The target is a peptidylprolyl isomerase from Pseudomonadota.

Target sequence: MSTIQPDSLVTLNVRIAHAESGTVMFSSFEATPMTLKLGTGELMPAIESRLIGLSAGHRETFQLASGEAFGPYRDELVEKVDRQHVPAGMDLAEDTVFAFTAPDGSQYPGLVRQLTEAYALVDFNHPLAGHAVSVEVEVIGAI

Starting binder sequence: SKRKANVLFVLLNPSPKEVQRRIYIILSFLRDMFGPNIRLTPRVRRIKLPDGGVRVEILVDIEFQ

Here is the predicted structure of the unmutated complex.
Amino acid sequence: MSTIQPDSLVTLNVRIAHAESGTVMFSSFEATPMTLKLGTGELMPAIESRLIGLSAGHRETFQLASGEAFGPYRDELVEKVDRQHVPAGMDLAEDTVFAFTAPDGSQYPGLVRQLTEAYALVDFNHPLAGHAVSVEVEVIGAI
Amino acid sequence: SKRKANVLFVLLNPSPKEVQRRIYIILSFLRDMFGPNIRLTPRVRRIKLPDGGVRVEILVDIEFQ
């Protein structure tokens, strides 16, 4: 019986959900399973490490704490963006994600949390920062 | 050729803002989960239901480079 090794080629289904609410974020179970080569950076280490030693037919749900997943929510990543510095053609709206341009020309997605006449309060955190996630996996095969 | 996979998320009667925000969340997660060497292609399907409602399917194709 073949078990998953650090360099295995693994075919699996995955479902990701918020740990607290159980709200599903996405799933391959209703779509197609994925084949990944472990040990190559194709899968985040926190999930990959949990696959070692499993074999075909194994189905398991485990949780990643916020520190294992996307890190803590950072208040300093919520910034006031002066509306005078927003391009004239960009019609900002609350609860909407926009691409903001940094001085070096790089673009970063930000969620507009509050919009006033003077500024937009923009949240640049990863959308899952501060959240634990539930990971359901089903191992279809490994070689 | 390159390995491919996809994932699905379903919304019932969503607003356009809800769809946009869900795509953003899914893409952000997939990029962190599978690292920088993937190509992500979101696709949106809208299916009219018999009762007049709308089922929106967000399918994200994942191509490993």

All structures and changes in binding described here are computed predictions, and none has been confirmed by measurement.

Could Phe34→Trp, in the binder's helix, cost it some of its grip on the target? Yes, the predicted grip loosens greatly. Phe34 lies against the target's Met34, Leu36 and Leu43, a hydrophobic patch. The mutant cannot be placed reliably on the target, so we have no new contacts to inspect, though tryptophan may simply be too large. The starting sequence remains our working design, the best so far and the basis for each comparison.

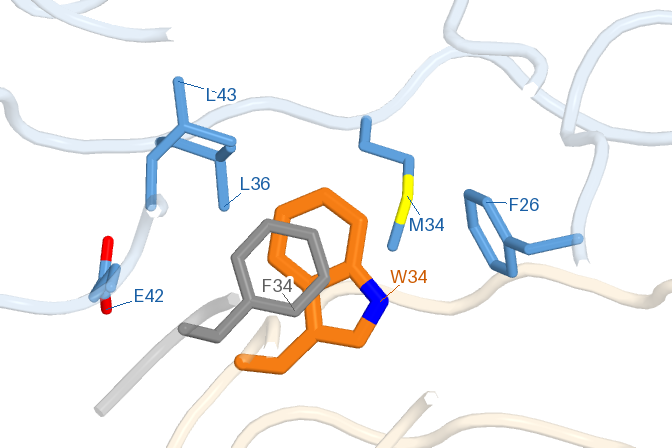
Phe34→Trp, with the old side chain in gray, the new one in orange, and target residues including Met34, Leu36 and Leu43 in blue. These views use one predicted model apiece and draw its polar contacts as dashes; the text follows the consensus of the predictions, so the two can differ.

Should we expect Phe29→Val, also in the helix, to leave binding intact, or change it? The prediction is a large change for the better. Valine keeps the ring's contacts with the target's Phe26, Phe70 and Leu128 but gives up Ile16. The binder's Met33 takes up target Ile16 while leaving Val14 and Leu43, and the binder's Lys17 gains a hydrogen bond to the backbone of target Glu94. A smaller hydrophobic side chain may let the helix settle more comfortably. We carry Val29 forward.

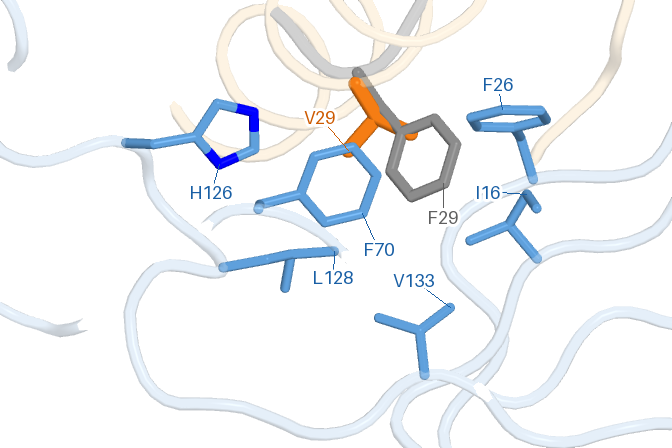
Phe29→Val among the target's Ile16, Phe26, Phe70 and Leu128.

Is Val7→Tyr, in the binder's first strand, likely to harm binding? Yes, the predicted harm is severe. Valine fits against the target's Phe26, Ser27 and Ser28. Tyrosine loses Ser28, and the neighboring binder residue, Asn6, loses packing and backbone hydrogen bonds with target Thr32. The bulky ring probably pushes this stretch of strand out of position, so Val7 stays.

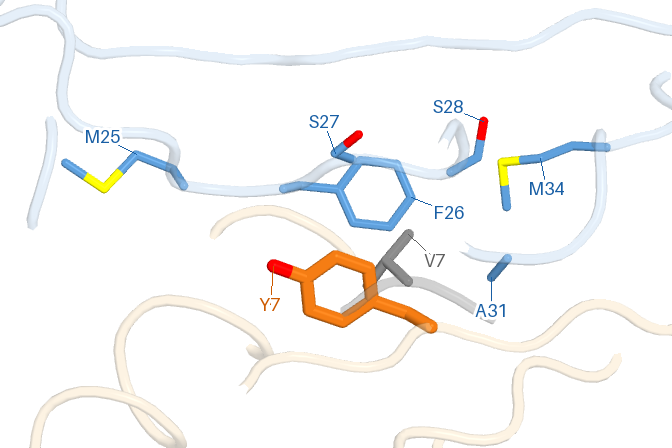
Val7→Tyr beside the target's Phe26, Ser27 and Ser28.

Does the Arg3→Val mutant bind more tightly than the working design? No, it is predicted to bind less tightly. From the first strand, arginine forms a salt bridge with the target's Glu42 and a hydrogen bond to the backbone of Thr35. Valine still touches Thr35 but can make neither polar interaction, which likely explains the loss. A new contact between binder Phe64 and target Glu42 does not make up for it.

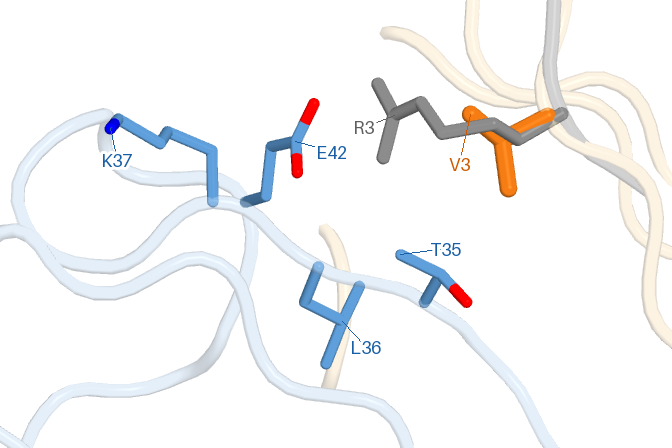
Arg3→Val with the target's Thr35, Leu36, Lys37 and Glu42.

Could Phe34→Val loosen the binder's hold? No, the modelled hold stays about as before. Of the target's Met34, Leu36 and Leu43, valine reaches only Leu36, but the binder's Met33 picks up target Val14 and Met34, perhaps in compensation. This position seems to accept a smaller hydrophobic residue far more readily than a larger one. With nothing gained, the working design keeps Phe34.

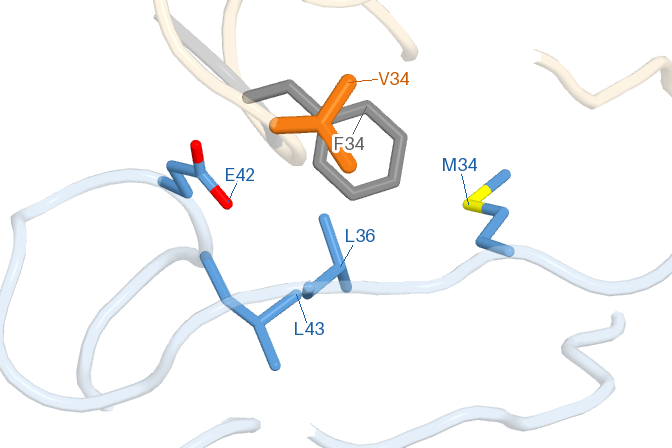
Phe34→Val near the target's Met34, Leu36 and Leu43.

Should we expect Phe9→Trp, in the first strand, to preserve binding or alter it? Alter it, and the predicted change is for the worse. In the working design, phenylalanine rests on the target's Val24 and Met25, whereas tryptophan keeps only Val24. A bigger ring offers more surface only if it can lie against its partner, and here it apparently fits less well.

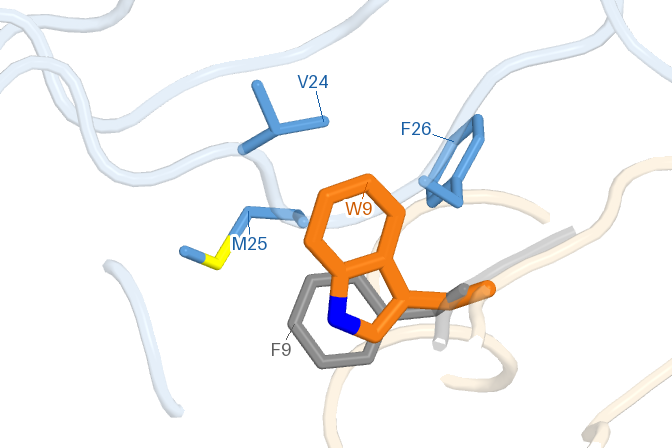
Phe9→Trp alongside the target's Val24, Met25 and Phe26.

Is the helix swap Ile26→Leu likely to be harmful? Yes, binding is predicted to weaken. Both side chains touch the target's Phe26, and the differences appear elsewhere. The binder's Lys17 and Tyr24 lose their hydrogen bonds to the target backbone at Glu94 and Asn125, and its Gln20 stops leaning on target Val97, although its Phe64 gains target Glu42. Moving the branch point of a side chain may be enough to nudge the whole helix.

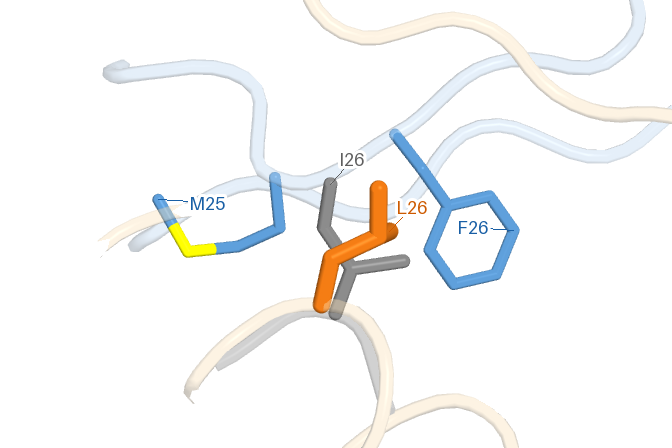
Ile26→Leu next to the target's Met25 and Phe26.

Does the Met33→Phe mutant hold the target more tightly than the working design does? No, far less tightly, according to the prediction. This helix position keeps its backbone hydrogen bond with target Met44 and its contacts with Ile16, Met44 and Ile47, while trading the target's Phe26 for Phe70. Binder Tyr24 also loses its hydrogen bond to target Asn125. These changes hardly explain so large a loss, but a rigid ring may suit this pocket less well than flexible methionine.

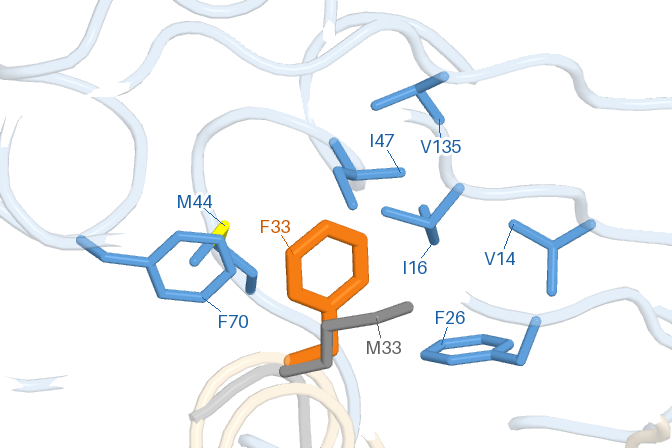
Met33→Phe among the target's Ile16, Phe26, Met44, Ile47 and Phe70.

Could Phe64→Ala, in the third strand, cost the binder some grip? No, the computed grip is much the same. The ring's contacts with the target's Met34 and Leu36 disappear, and alanine only grazes Glu42. Meanwhile the binder's Gly35 gains a backbone hydrogen bond with that glutamate, its Ile38 comes to rest against it, and its Asn6 rearranges on target Thr32. These adjustments may offset the missing ring, but we keep Phe64.

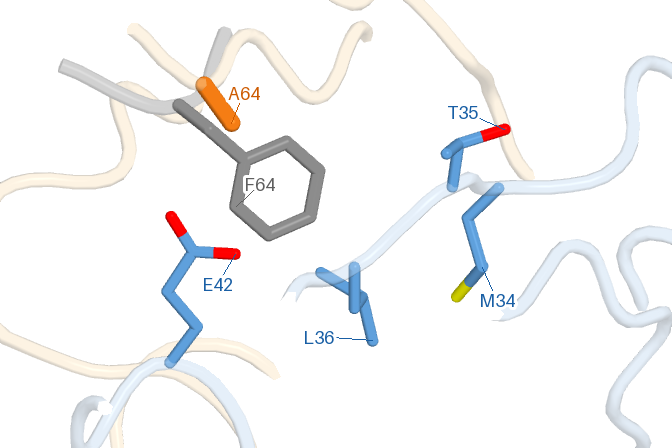
Phe64→Ala with the target's Met34, Leu36 and Glu42.

Should Leu8→Phe leave binding intact, or change it? It is predicted to leave it intact. This first-strand residue pairs its backbone with that of the target's Ser27, and the hydrogen bond survives the swap. The ring adds a contact with target Glu30 to no evident benefit, suggesting that the backbone does the important work here.

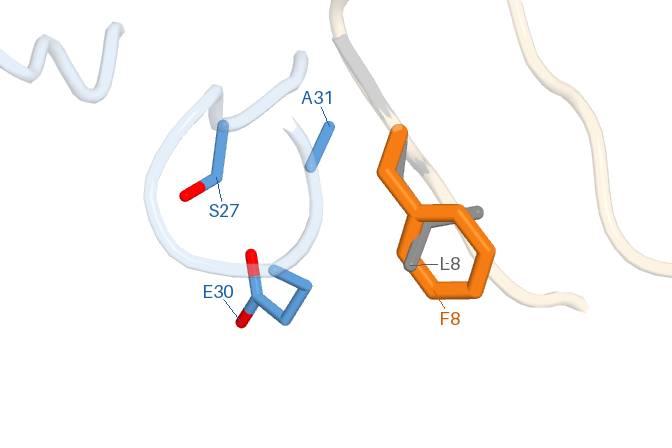
Leu8→Phe beside the target's Ser27, Glu30 and Ala31.

Is Tyr24→Ala, in the helix, likely to hurt binding? Yes, we expect weaker binding. Tyrosine spreads across the target's Val97, Pro109 and Pro127 and makes a hydrogen bond to the backbone of Asn125, while alanine retains only Val97. The binder's Ser28 also loses its packing against target His126, and its Met33 trades target Ile47 for Phe70. Aromatic rings sit well against prolines, and a methyl group presumably cannot cover that surface.

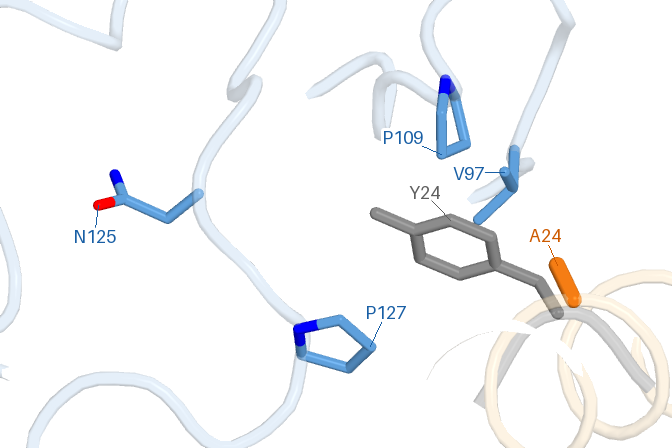
Tyr24→Ala facing the target's Val97, Pro109, Asn125 and Pro127.

Does the Leu8→Ile mutant bind more tightly than the working design? No, about as tightly, as modelled. Isoleucine preserves the backbone hydrogen bond with the target's Ser27 and adds contacts with Glu30 and Ala31. As with phenylalanine, extra contact brings no clear advantage, so the position looks tolerant of side-chain shape. Leu8 stays.

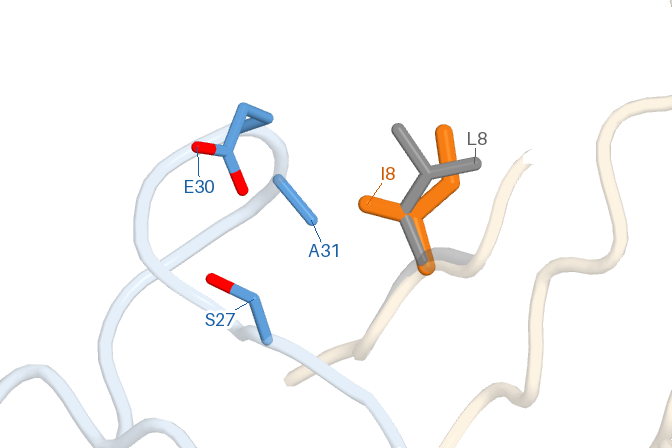
Leu8→Ile beside the target's Ser27, Glu30 and Ala31.

Could Asp32→Ser, in the helix, weaken the grip? No, the predicted grip holds steady. Like aspartate, serine touches the target's Phe70 and forms a hydrogen bond with His126. We can infer that a small polar partner for the histidine is enough, with or without a negative charge. The working design is unchanged.

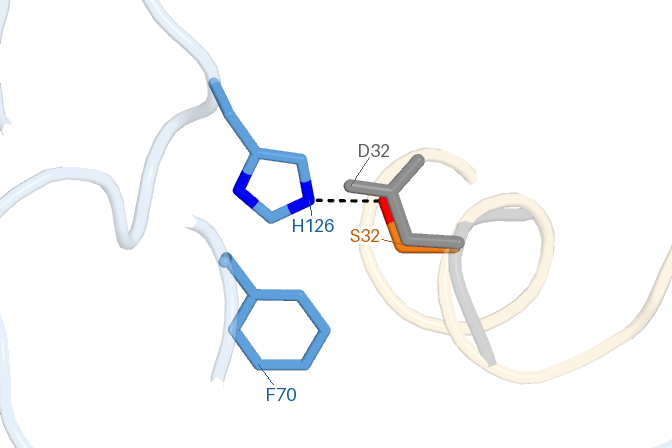
Asp32→Ser with the target's Phe70 and His126.

Should we expect Ile25→Thr to leave binding as it is, or shift it? Leave it about as it is, the prediction says. Threonine branches much as isoleucine does and maintains the helix's contact with target Pro127. The binder's Arg21 gains packing and a hydrogen bond at target Asp95, while its Tyr24 loses the bond to target Asn125. These changes may roughly cancel, and we retain Ile25.

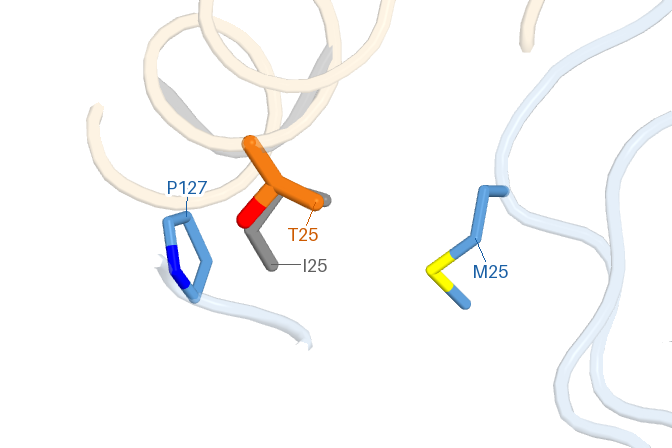
Ile25→Thr near the target's Met25 and Pro127.

Is Arg21→Phe likely to damage binding? No, it is predicted to be neutral. Arginine at this helix position lies against the target's Leu111, and phenylalanine reaches both Leu111 and Val97. However, the binder's Gln20 loses its own packing against that valine. Nonpolar contact, which arginine's long stem can also supply, seems to serve here regardless of charge. The swap is not kept.

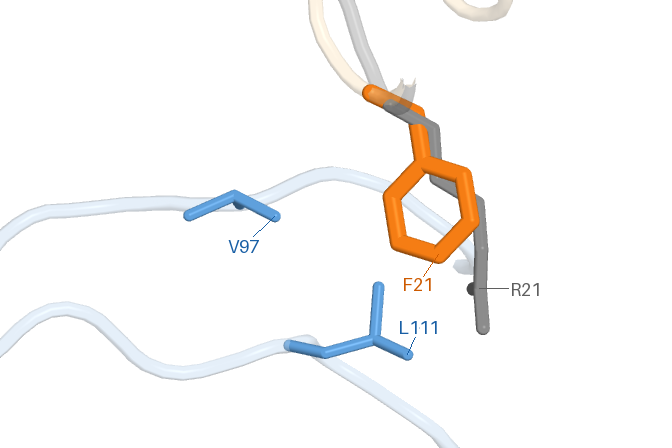
Arg21→Phe next to the target's Val97 and Leu111.

Does the Arg22→Leu mutant, one step along the helix, bind more tightly than the working design? No, its computed binding is far weaker. Arginine only brushes the target's Thr23, Val24 and Met25, and leucine only brushes Met25, so the contacts do not explain the result. Possibly a long, charged side chain suits this edge of the target better than a shorter, greasy one.

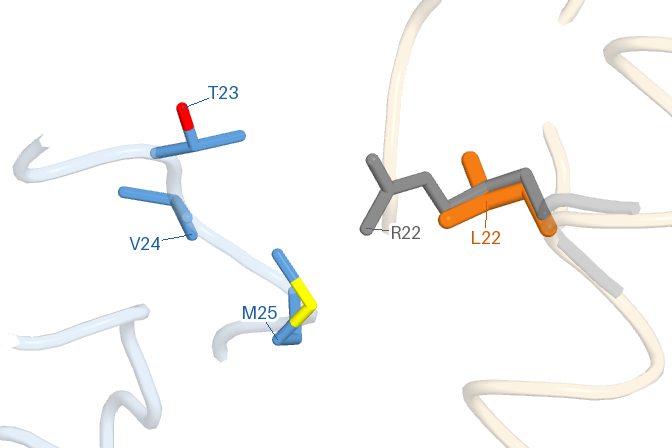
Arg22→Leu alongside the target's Thr23, Val24 and Met25.

Could Ile26→Ala cost the binder some of its hold? No, the predicted hold tightens. Isoleucine presses on the target's Phe26, whereas alanine scarcely reaches it or Met25. Yet binder Phe9 now meets target Phe26, and binder Ile25 meets target Leu128, although Tyr24 loses its hydrogen bond to the target's Asn125. Taken with the leucine mutant, this suggests that less bulk here lets the neighbors close in. Ala26 joins Val29 in the working design.

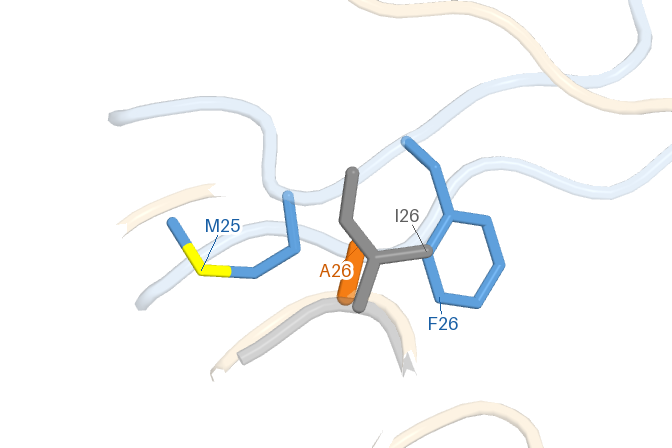
Ile26→Ala next to the target's Met25 and Phe26.

Should we expect Gln20→Ala, early in the helix, to leave binding intact or change it? In the model it stays essentially intact. Glutamine touches the target's Val97 and forms a hydrogen bond to its backbone, while alanine makes no lasting contact. That bond may be worth little more than the bonds to water it replaces. We keep Gln20.

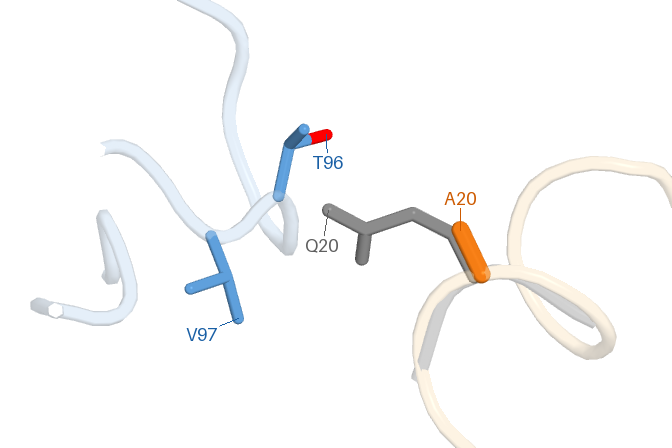
Gln20→Ala with the target's Thr96 and Val97.

Is Phe64→Trp likely to be harmful to binding? No, the expected effect is neutral. Either ring rests against the target's Leu36. Since alanine also makes little difference in the earlier working design, side-chain size seems unimportant at this end of the third strand, and Phe64 stays.

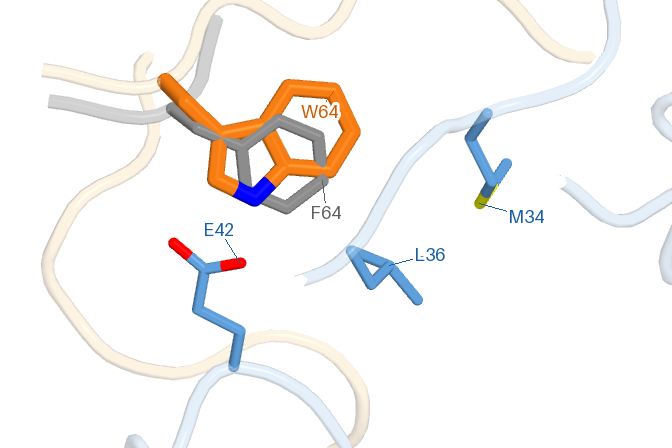
Phe64→Trp near the target's Met34, Leu36 and Glu42.

The best design of the series carries Phe29→Val and Ile26→Ala. It is predicted to bind far better than the starting sequence, and its interface is modelled with confidence.

Final binder sequence: SKRKANVLFVLLNPSPKEVQRRIYIALSVLRDMFGPNIRLTPRVRRIKLPDGGVRVEILVDIEFQ

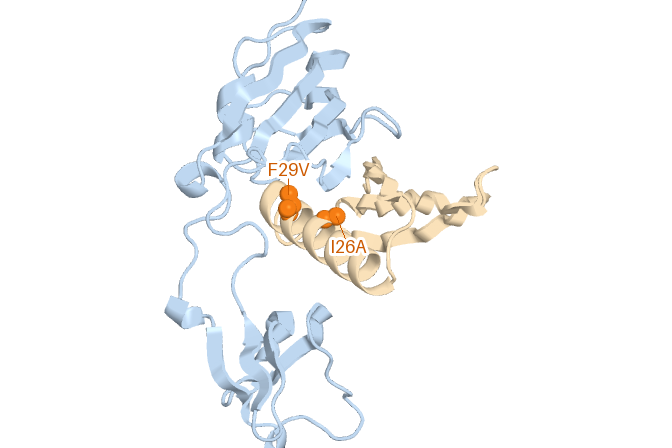
The whole final complex, with the target in pale blue, the binder in pale orange, and the binder's Ala26 and Val29 side chains as orange spheres.

So what does this target want from a binder? The predictions favor a helix that fits closely over the hydrophobic surface around the target's Phe26, Phe70 and Leu128. On the binder, that means a very small side chain at position 26, a compact hydrophobic one at 29 and flexible methionine at 33. They also favor tyrosine at 24 to cover the target's prolines, and arginine at 22, which in the final design forms a hydrogen bond to the backbone of target Val24. Binder position 34 accepts either phenylalanine or valine.

Along the binder's first strand, the predictions favor arginine at 3 to pair with target Glu42, compact valine at 7 and phenylalanine at 9, with the hydrogen bonds from positions 6 and 8 to the target's Thr32 and Ser27 preserved. Binder positions 8, 20, 21, 25, 32 and 64 tolerate the individual swaps tried.

The predictions argue against larger rings at binder positions 7, 9, 29, 33 and 34, against leucine at 26, and against giving up Arg3, Arg22 or Tyr24. Where the helix meets the target's Phe26, they favor less bulk, apparently because it leaves room for the rest of the interface to fit.